The target is an oxidoreductase from Gammaproteobacteria, or possibly one domain of it: MKLGIIGLGDIAQKAYLPYITQLAGVELVFSTRSSEVMKSLAQQYRISEVCSDYRELLKSGVDAVMIHAATSAHVQLAKFFLEKGVPTFVDKPLADNADDVDVLYELAISKGVPLYVALIAAIFPFTTSM

The starting binder is an antibody Fv: VH: EVQLVESGGGLIQPGGSLRLSCAASGFTFSEYDMSWVRQAPGKGLEWVSVIETGGSTYYADSVKGRFTISRDNSKNTLYLQMSSLRAEDTAVYYCARLDEIGLDYWGQGTMVTVSS VL: DIQMTQSPFTLSASVGDRVTITCRASQSIGYSLNWYQQKPGKAPKLLIYAADILLSGVPSRFSGSESGTDFTLTISSLQPEDFATYYCQQDKGNVFTFGQGTKVEIK

Modelled complex:
């Protein structure tokens, strides 16, 4: 399973990266605008593939994405990946208002694409037993 | 509510120096990249500079070596130190917040006039 | 550097018209193109990101499209509040470039 990680801020570094980098059968692709943070974390966790741009994650062939970017970007990043048919995990809050939440869930339903909010356990449905 | 308020503009002679400030409120300043964009009177937008949350800085060629972008996260403030000012630097200078998708919030701008 | 060539510079149209603005990148930029609206005396506002995705709250009469290095902003039925100047902007990498702008004037 190839999993794209968008946003490598404090929450991602402390709460998610130490855990998800240890998951068997999961290959990570990092995406952040911060080139220095990206290089440091990719070296620390020995990540072989990095993207400076979230739009390039599609070329990397990710099976799903996790959005840990700033809350202001959650809705718009989720829309991009849902529109492109990519299962999407979003750190809570999903959005700042109910209308945007409704738009995202309606998009997910219309595309037949999973949208998950807030739980690292939601990632495990993508892990394939071999 | 996101607010960005620029200040420090004014009239300056060519070769002079000026420091612009942008006071930010309504969001966690330290989590966002920040940018300066300028617009000469009657002209289009020109990107000036960006500072990343990690401290890396990037500049347009037209200002490289003369302008320095910086930030103070404890004061929620973005700065632009301008030196060796030229007439072509005359513009409204906008402070803008940058997230992964683009420049999503802009200030009202501060006017810098470089004239003899 | 990536240059953005925007056309037309000025466009006059009536309320209800379909308006098309184009922007050409000097090299391939994929989806790394945004559209901004600026009304007189105001700061710019982001309308469209990733070439064709509308920001929340932007009216559905606005749309973006991409073909190679050519990018298009379309207003399907121009409204009085759409009188503004529109800018494309590439954001591939860490150095950004705006097009020169298109002023849309309502007849």
């Amino acid at each position: 399973m190839k999993l794209g990680i968008i946003g490598l801020g404090d929450i991602a570094q402390k709460a998610y990266l130490p855990y998800i980098t240890q998951l068997a059968g999961v290959e990570l692709v990092f995406s952040t605008r911060s080139s220095e943070v990206m290089k440091s974390l990719a070296q620390q966790y020995r990540i072989s593939e990095v993207c400076s741009d979230y739009r390039e994650l599609l070329k990397s062939g990710v099976d799903a994405v996790m959005i840990h970017a700033a809350t202001s970007a959650h809705v718009q990043l989720a829309k991009f990946f849902l529109e492109k048919g990519v299962p999407t995990f979003v750190d809570k809050p999903l959005a700042d208002n109910a209308d945007d939440v409704d738009v995202l869930y309606e998009l997910a339903i219309s595309k037949g694409v999973p949208l998950y909010v807030a739980l690292i356990a939601a990632i495990f449905p993508f892990t394939t037993s071999m | 509510e996101v607010q960005l308020v620029e200040s420090g503009g004014g009239l300056i002679q060519p070769g002079g120096s000026l420091r612009l400030s942008c006071a930010a409120s309504g969001f966690t300043f330290s989590e966002y990249d920040m940018s300066w964009v300028r617009q000469a009177p009657g002209k289009g937008l020109e990107w000036v500079s960006v500072i990343e949350t990690g401290g890396s800085t990037y500049y347009a060629d037209s200002v490289k070596g003369r302008f320095t972008i910086s930030r103070d996260n404890s004061k929620n403030t973005l700065y632009l130190q301008m030196s060796s000012l030229r007439a072509e630097d005359t513009a409204v200078y906008y402070c803008a917040r940058l997230d992964e998708i683009g420049l999503d919030y802009w200030g009202q701008g501060t006017m810098v006039t470089v004239s003899s | 550097d990536i240059q953005m060539t925007q056309s037309p510079f000025t466009l006059s149209a009536s309320v209800g018209d379909r308006v098309t603005i184009t922007c050409r990148a000097s090299q391939s930029i994929g989806y790394s193109l945004n559209w901004y609206q600026q009304k007189p005396g105001k700061a710019p506002k982001l309308l469209i990101y990733a070439a064709d995705i509308l920001l929340s709250g932007v009216p559905s009469r606005f749309s973006g499209s991409e073909s190679g290095t050519d990018f298009t902003l379309t207003i399907s039925s121009l409204q009085p509040e759409d009188f503004a100047t529109y800018y494309c902007q590439q954001d591939k990498g860490n150095v950004f470039t705006f097009g020169q702008g298109t002023k849309v004037e309502i007849k």

On the target, the site runs from Arg33 and its polar neighbors to helices bearing Arg55, Ser72, Gln76, Leu77 and Phe80. VH initially reaches Ser35, Glu36, Ser72 and Leu77, while VL covers Arg55, Gln76 and Phe80. Residues are numbered sequentially along each chain, and binder residues are labeled VH or VL. All structures and binding effects described here are computed, not measured. Each mutant is compared with the baseline, the best design so far.

## Mutant 1

Changing VH glutamate 52 to tyrosine is predicted to boost binding. The glutamate only grazes target Arg33, Ser34 and Ser35, whereas the ring rests against Arg33, a pairing that often suits arginine's flat, charged tip. VH Glu100 gains a backbone hydrogen bond to Arg33, although VH Arg97 loses its bond to target Ser72. The tyrosine enters the baseline.

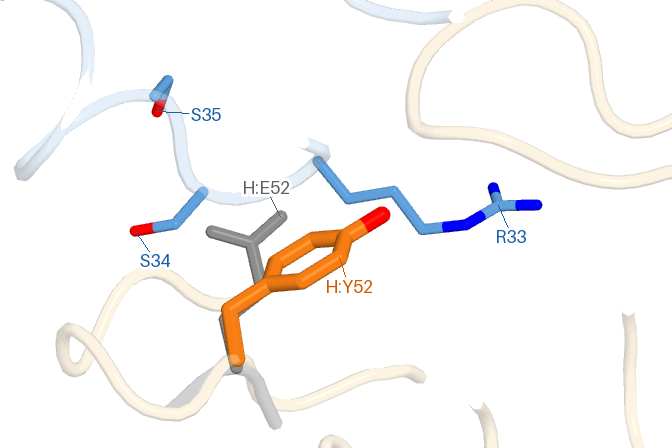
VH glutamate 52 (gray) to tyrosine (orange), with target Arg33, Ser34 and Ser35 in blue. Throughout, dashed lines are the polar contacts of just the one model drawn; the text counts only contacts that most of the models share.

## Mutant 2

Together, VL glycine 30 to isoleucine and VL aspartate 52 to glutamate are expected to hurt badly. The glycine has no stable target contact, and the aspartate merely brushes target Lys84. The mutant cannot be placed reliably, so contacts do not explain the loss.

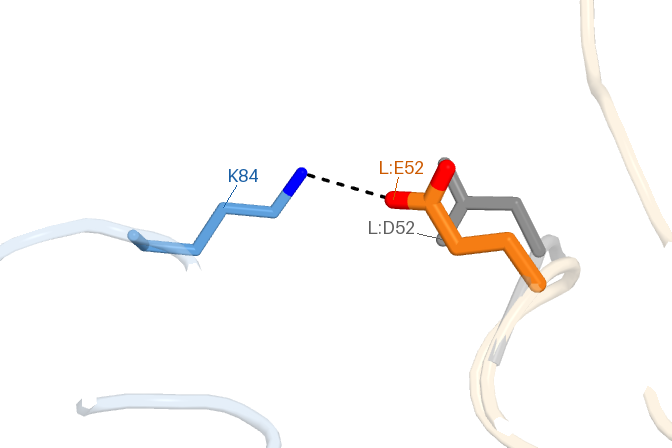
VL aspartate 52 to glutamate, with target Lys84.

## Mutant 3

VH aspartate 104 to glutamate leaves predicted binding essentially unchanged. A marginal contact with target Ser72 disappears, as do some contacts from VH Tyr32 and VH Asp99. The baseline keeps aspartate.

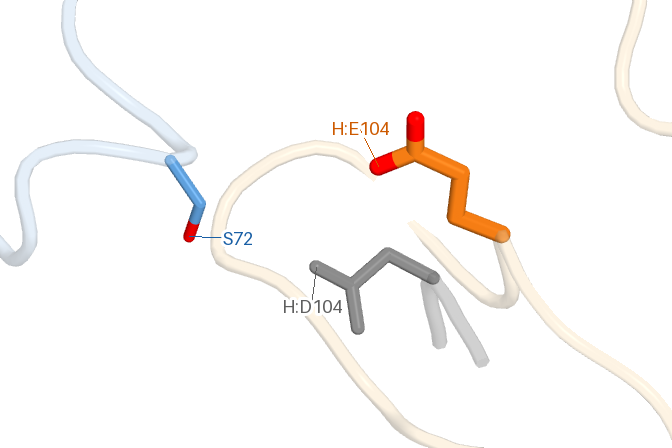
VH aspartate 104 to glutamate, with target Ser72.

## Mutant 4

VH glutamate 100 to glutamine is computed to be unfavorable. The neutral amide stays against target Leu77 and picks up Tyr54, but the Ala69 contact and backbone hydrogen bond to Arg33 are lost. Neighboring VH Asp99 also releases target Ser72 and Ala73, suggesting that even this similarly shaped replacement unsettles the loop.

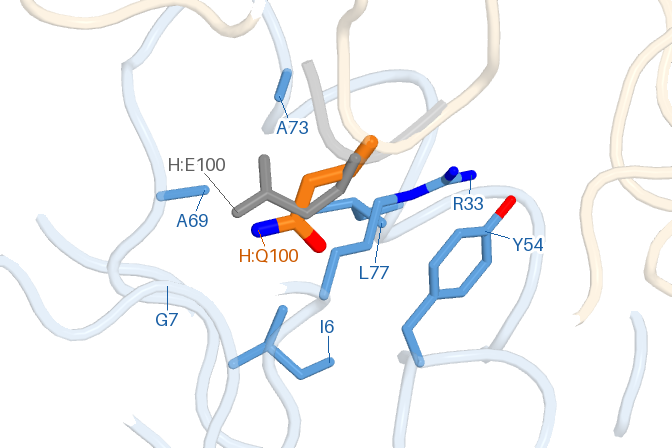
VH glutamate 100 to glutamine, among target Arg33, Tyr54, Ala69 and Leu77.

## Mutant 5

Combining VH tyrosine 52 to aspartate with VL asparagine 94 to aspartate is predicted to diminish binding. The ring's packing against target Arg33 goes, along with the asparagine's faint contact there. Neither new acid forms a salt bridge with the arginine. Losing the ring is a plausible cause, though this pair does not isolate it.

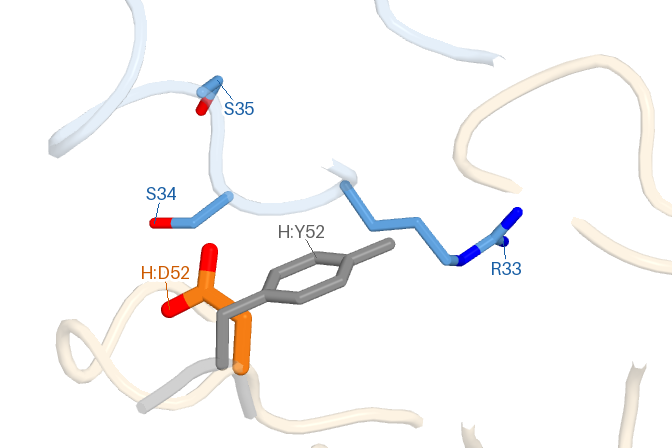
VH tyrosine 52 to aspartate, beside target Arg33, Ser34 and Ser35.

## Mutant 6

VH glutamate 100 to aspartate, paired with VL glycine 30 to leucine, is computed to be strongly unfavorable. The baseline glutamate engages target Arg33, Ala69 and Leu77, but the mutant has no trustworthy bound structure. The shorter acid may lack reach, or VL position 30 may resist bulk, as mutant 2 could also suggest.

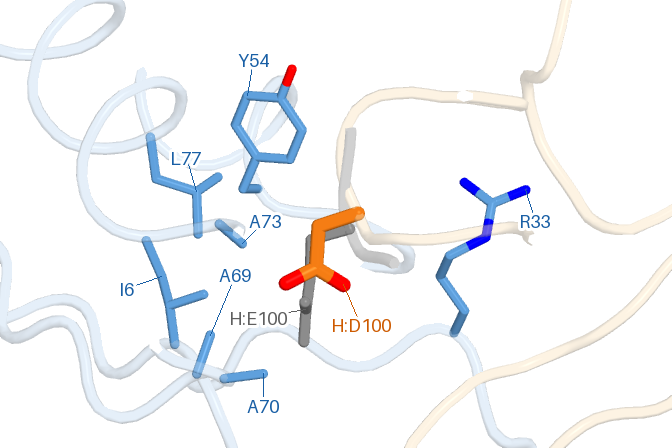
VH glutamate 100 to aspartate, with target Arg33, Ala69 and Leu77.

## Mutant 7

VL aspartate 52 to tyrosine and VL glycine 93 to histidine are jointly predicted to diminish binding sharply. The original residues only skim target Lys84 and Arg33, respectively. Added bulk or lost glycine flexibility could matter, but the mutant's placement is too uncertain to tell. Mutant 1 remains the baseline.

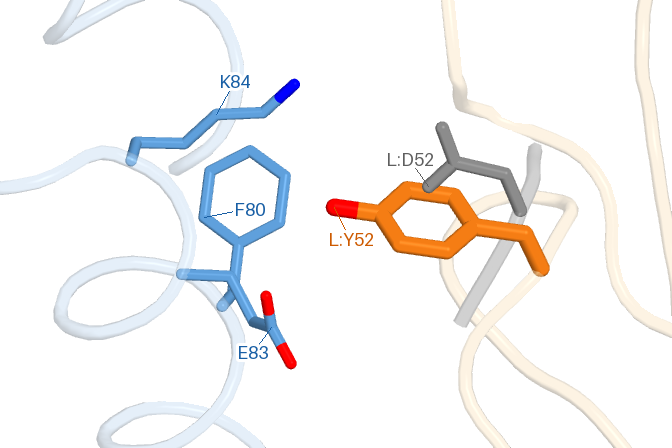
VL aspartate 52 to tyrosine, with target Phe80, Glu83 and Lys84.

## Mutant 8

The substitution of VH aspartate 33 to tryptophan is expected to help greatly. Where the aspartate hardly reaches target Arg33, the broad indole lies against both Arg33 and Ser34. VH Glu100 adds a hydrogen bond to target Thr32, and VH Ile101 meets target Ala73. As at VH position 52, aromatic surface appears to serve this patch better than a loosely placed negative charge. The tryptophan carries forward.

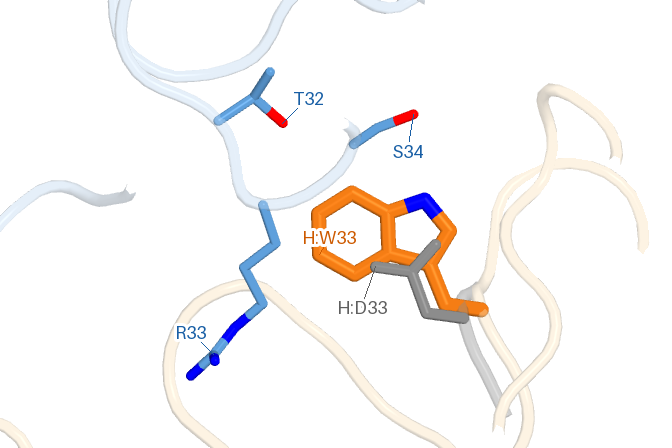
VH aspartate 33 to tryptophan, beside target Thr32, Arg33 and Ser34.

## Mutant 9

Making both VH tyrosine 32 to phenylalanine and VL phenylalanine 96 to arginine is expected to hurt. VH Phe32 still rests on target Ala70 and Ser72 but, lacking the hydroxyl, no longer hydrogen-bonds to Ser72. VL Arg96 replaces a glancing contact with a positive charge near target Arg33, which loses its salt bridge to VL Asp91. Missing bonds and repulsion may both contribute, and neither substitution is kept.

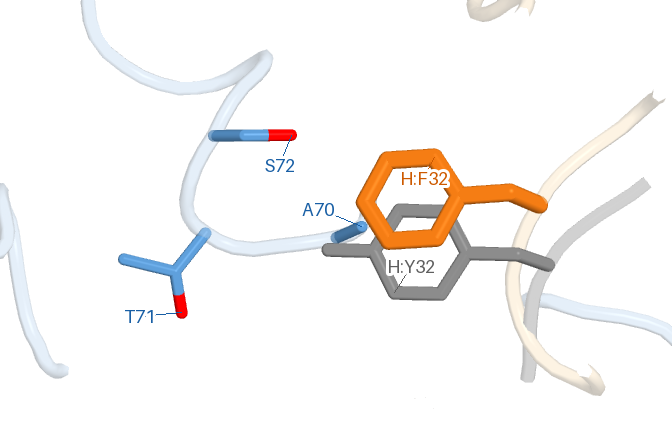
VH tyrosine 32 to phenylalanine, beside target Ala70, Thr71 and Ser72.

## Mutant 10

VH isoleucine 101 to threonine is computed to be highly unfavorable. The isoleucine nestles among target Tyr54, Ala73, Gln76 and Leu77, with a backbone hydrogen bond to Arg33. No dependable complex emerges for threonine, but a smaller, polar side chain probably fills this largely nonpolar patch poorly. Isoleucine stays.

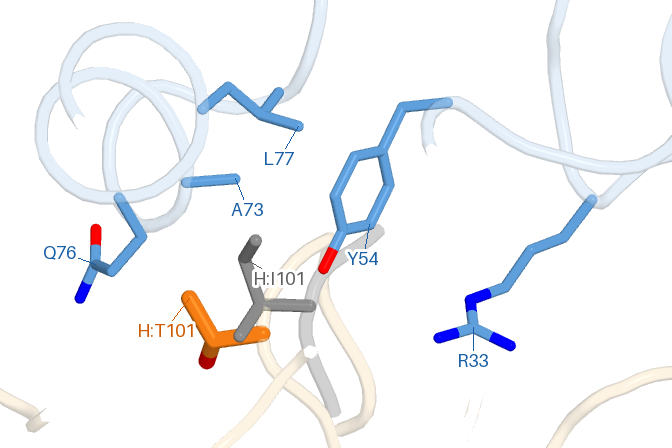
VH isoleucine 101 to threonine, overlaid on the baseline's pose, with target Tyr54, Ala73, Gln76 and Leu77.

## Mutant 11

VH tyrosine 32 to glutamate plus VH glutamate 100 to tyrosine is predicted to diminish binding severely. VH Glu32 keeps a hydrogen bond to target Ser72 but loses the ring's packing. VH Tyr100 spreads across target Ile6, Tyr54, Ala69, Ala73 and Leu77, yet forfeits the hydrogen bonds to Thr32 and Arg33. The new nonpolar contact apparently cannot repay the combined losses, and the baseline stands.

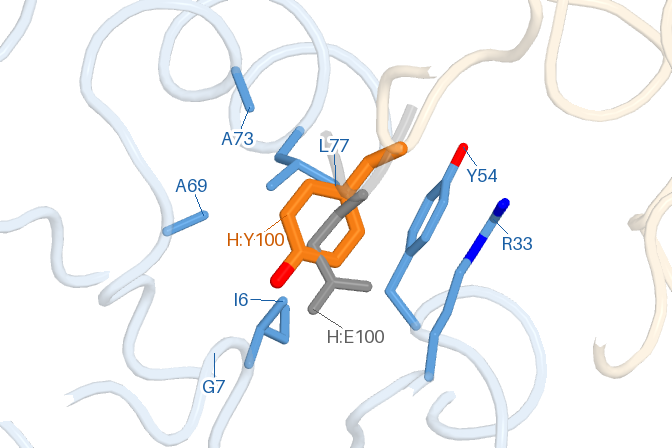
VH glutamate 100 to tyrosine, among target Ile6, Arg33, Tyr54 and Leu77.

## Mutant 12

The pairing of VL isoleucine 53 to leucine and VL leucine 55 to lysine is computed to be favorable. VL Leu53 retains target Phe80 but releases Lys79, while VL Lys55 leans on target Gln76 as the leucine does. These contacts hardly explain the gain. It may come from new backbone hydrogen bonds, VH Gly54 to target Ser34 and VL Ser56 to target Gln76, although VH Glu100 loses its bond to target Thr32. Both substitutions join the baseline.

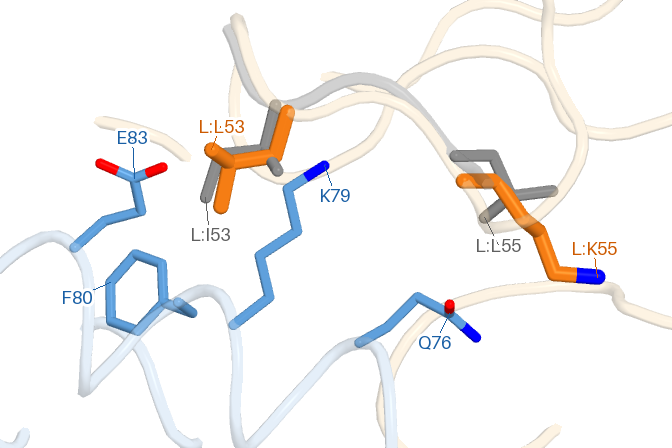
VL isoleucine 53 to leucine and VL leucine 55 to lysine, with target Gln76, Lys79 and Phe80.

## Mutant 13

VH threonine 53 to aspartate, alongside VL tyrosine 31 to leucine, is predicted to boost binding. Both old residues make only slight contact in the baseline. Now VH Asp53 hydrogen-bonds to target Ser34, and VL Leu31 fits against target Arg55 and Phe80. Contacts around target Arg33 also shift, with VH Leu98 and VH Asp99 engaging as VL backbone bonds drop away. An acceptor beside serine and a hydrophobe beside phenylalanine could each contribute, and both are retained.

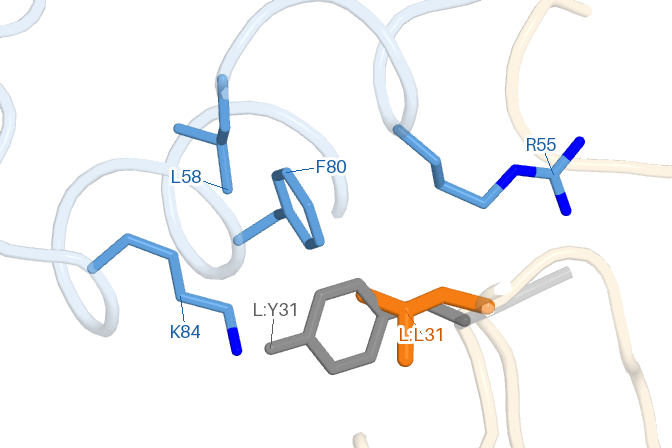
VL tyrosine 31 to leucine, with target Arg55, Leu58, Phe80 and Lys84.

## Mutant 14

VH glutamate 100 to threonine with VH glycine 102 to methionine is expected to hurt greatly. The threonine touches target Tyr54 and Leu77 but lacks the glutamate's hydrogen bonds to Thr32 and Arg33. The methionine merely trades a faint contact with target Arg33 for one with Ser72. VH Trp33 and VH Asp53 also lose target Ser34, suggesting wider disruption. Neither substitution is kept.

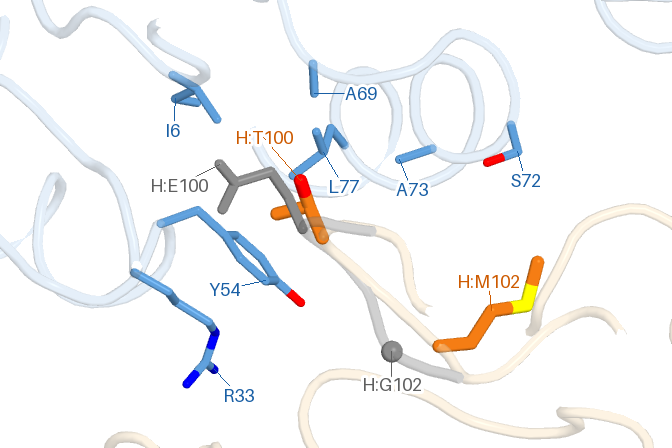
VH glutamate 100 to threonine and VH glycine 102 to methionine, with target Arg33, Tyr54, Ser72 and Leu77.

## What the predictions favor

Mutant 13 is the best overall, predicted to bind far better than the start: VH: EVQLVESGGGLIQPGGSLRLSCAASGFTFSEYWMSWVRQAPGKGLEWVSVIYDGGSTYYADSVKGRFTISRDNSKNTLYLQMSSLRAEDTAVYYCARLDEIGLDYWGQGTMVTVSS VL: DIQMTQSPFTLSASVGDRVTITCRASQSIGLSLNWYQQKPGKAPKLLIYAADLLKSGVPSRFSGSESGTDFTLTISSLQPEDFATYYCQQDKGNVFTFGQGTKVEIK

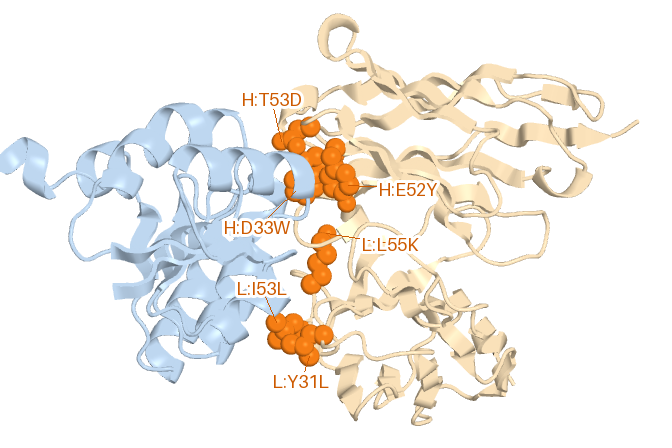
The final complex, with the target pale blue, the binder pale orange and side chains that differ from the start as orange spheres.

This design carries the substituted residues VH Trp33, Tyr52 and Asp53, and VL Leu31, Leu53 and Lys55. The clearest predicted preferences, from single substitutions, are aromatic rings at VH 33 and 52 against target Arg33, hydrophobic isoleucine at VH 101 beside target Leu77, and glutamate at VH 100.

With less certainty, paired substitutions favor tyrosine at VH 32 for target Ser72, a hydrogen-bond acceptor at VH 53 for target Ser34, leucines at VL 31 and 53 against target Phe80, and lysine at VL 55 along target Gln76.

The predictions argue against replacing VH Glu100, putting a small polar residue at VH 101, or bringing positive charge near the salt bridge between VL Asp91 and target Arg33. Enlarging VL Gly30, VL Asp52, VL Gly93 or VH Gly102 also looks risky, although none is tested alone.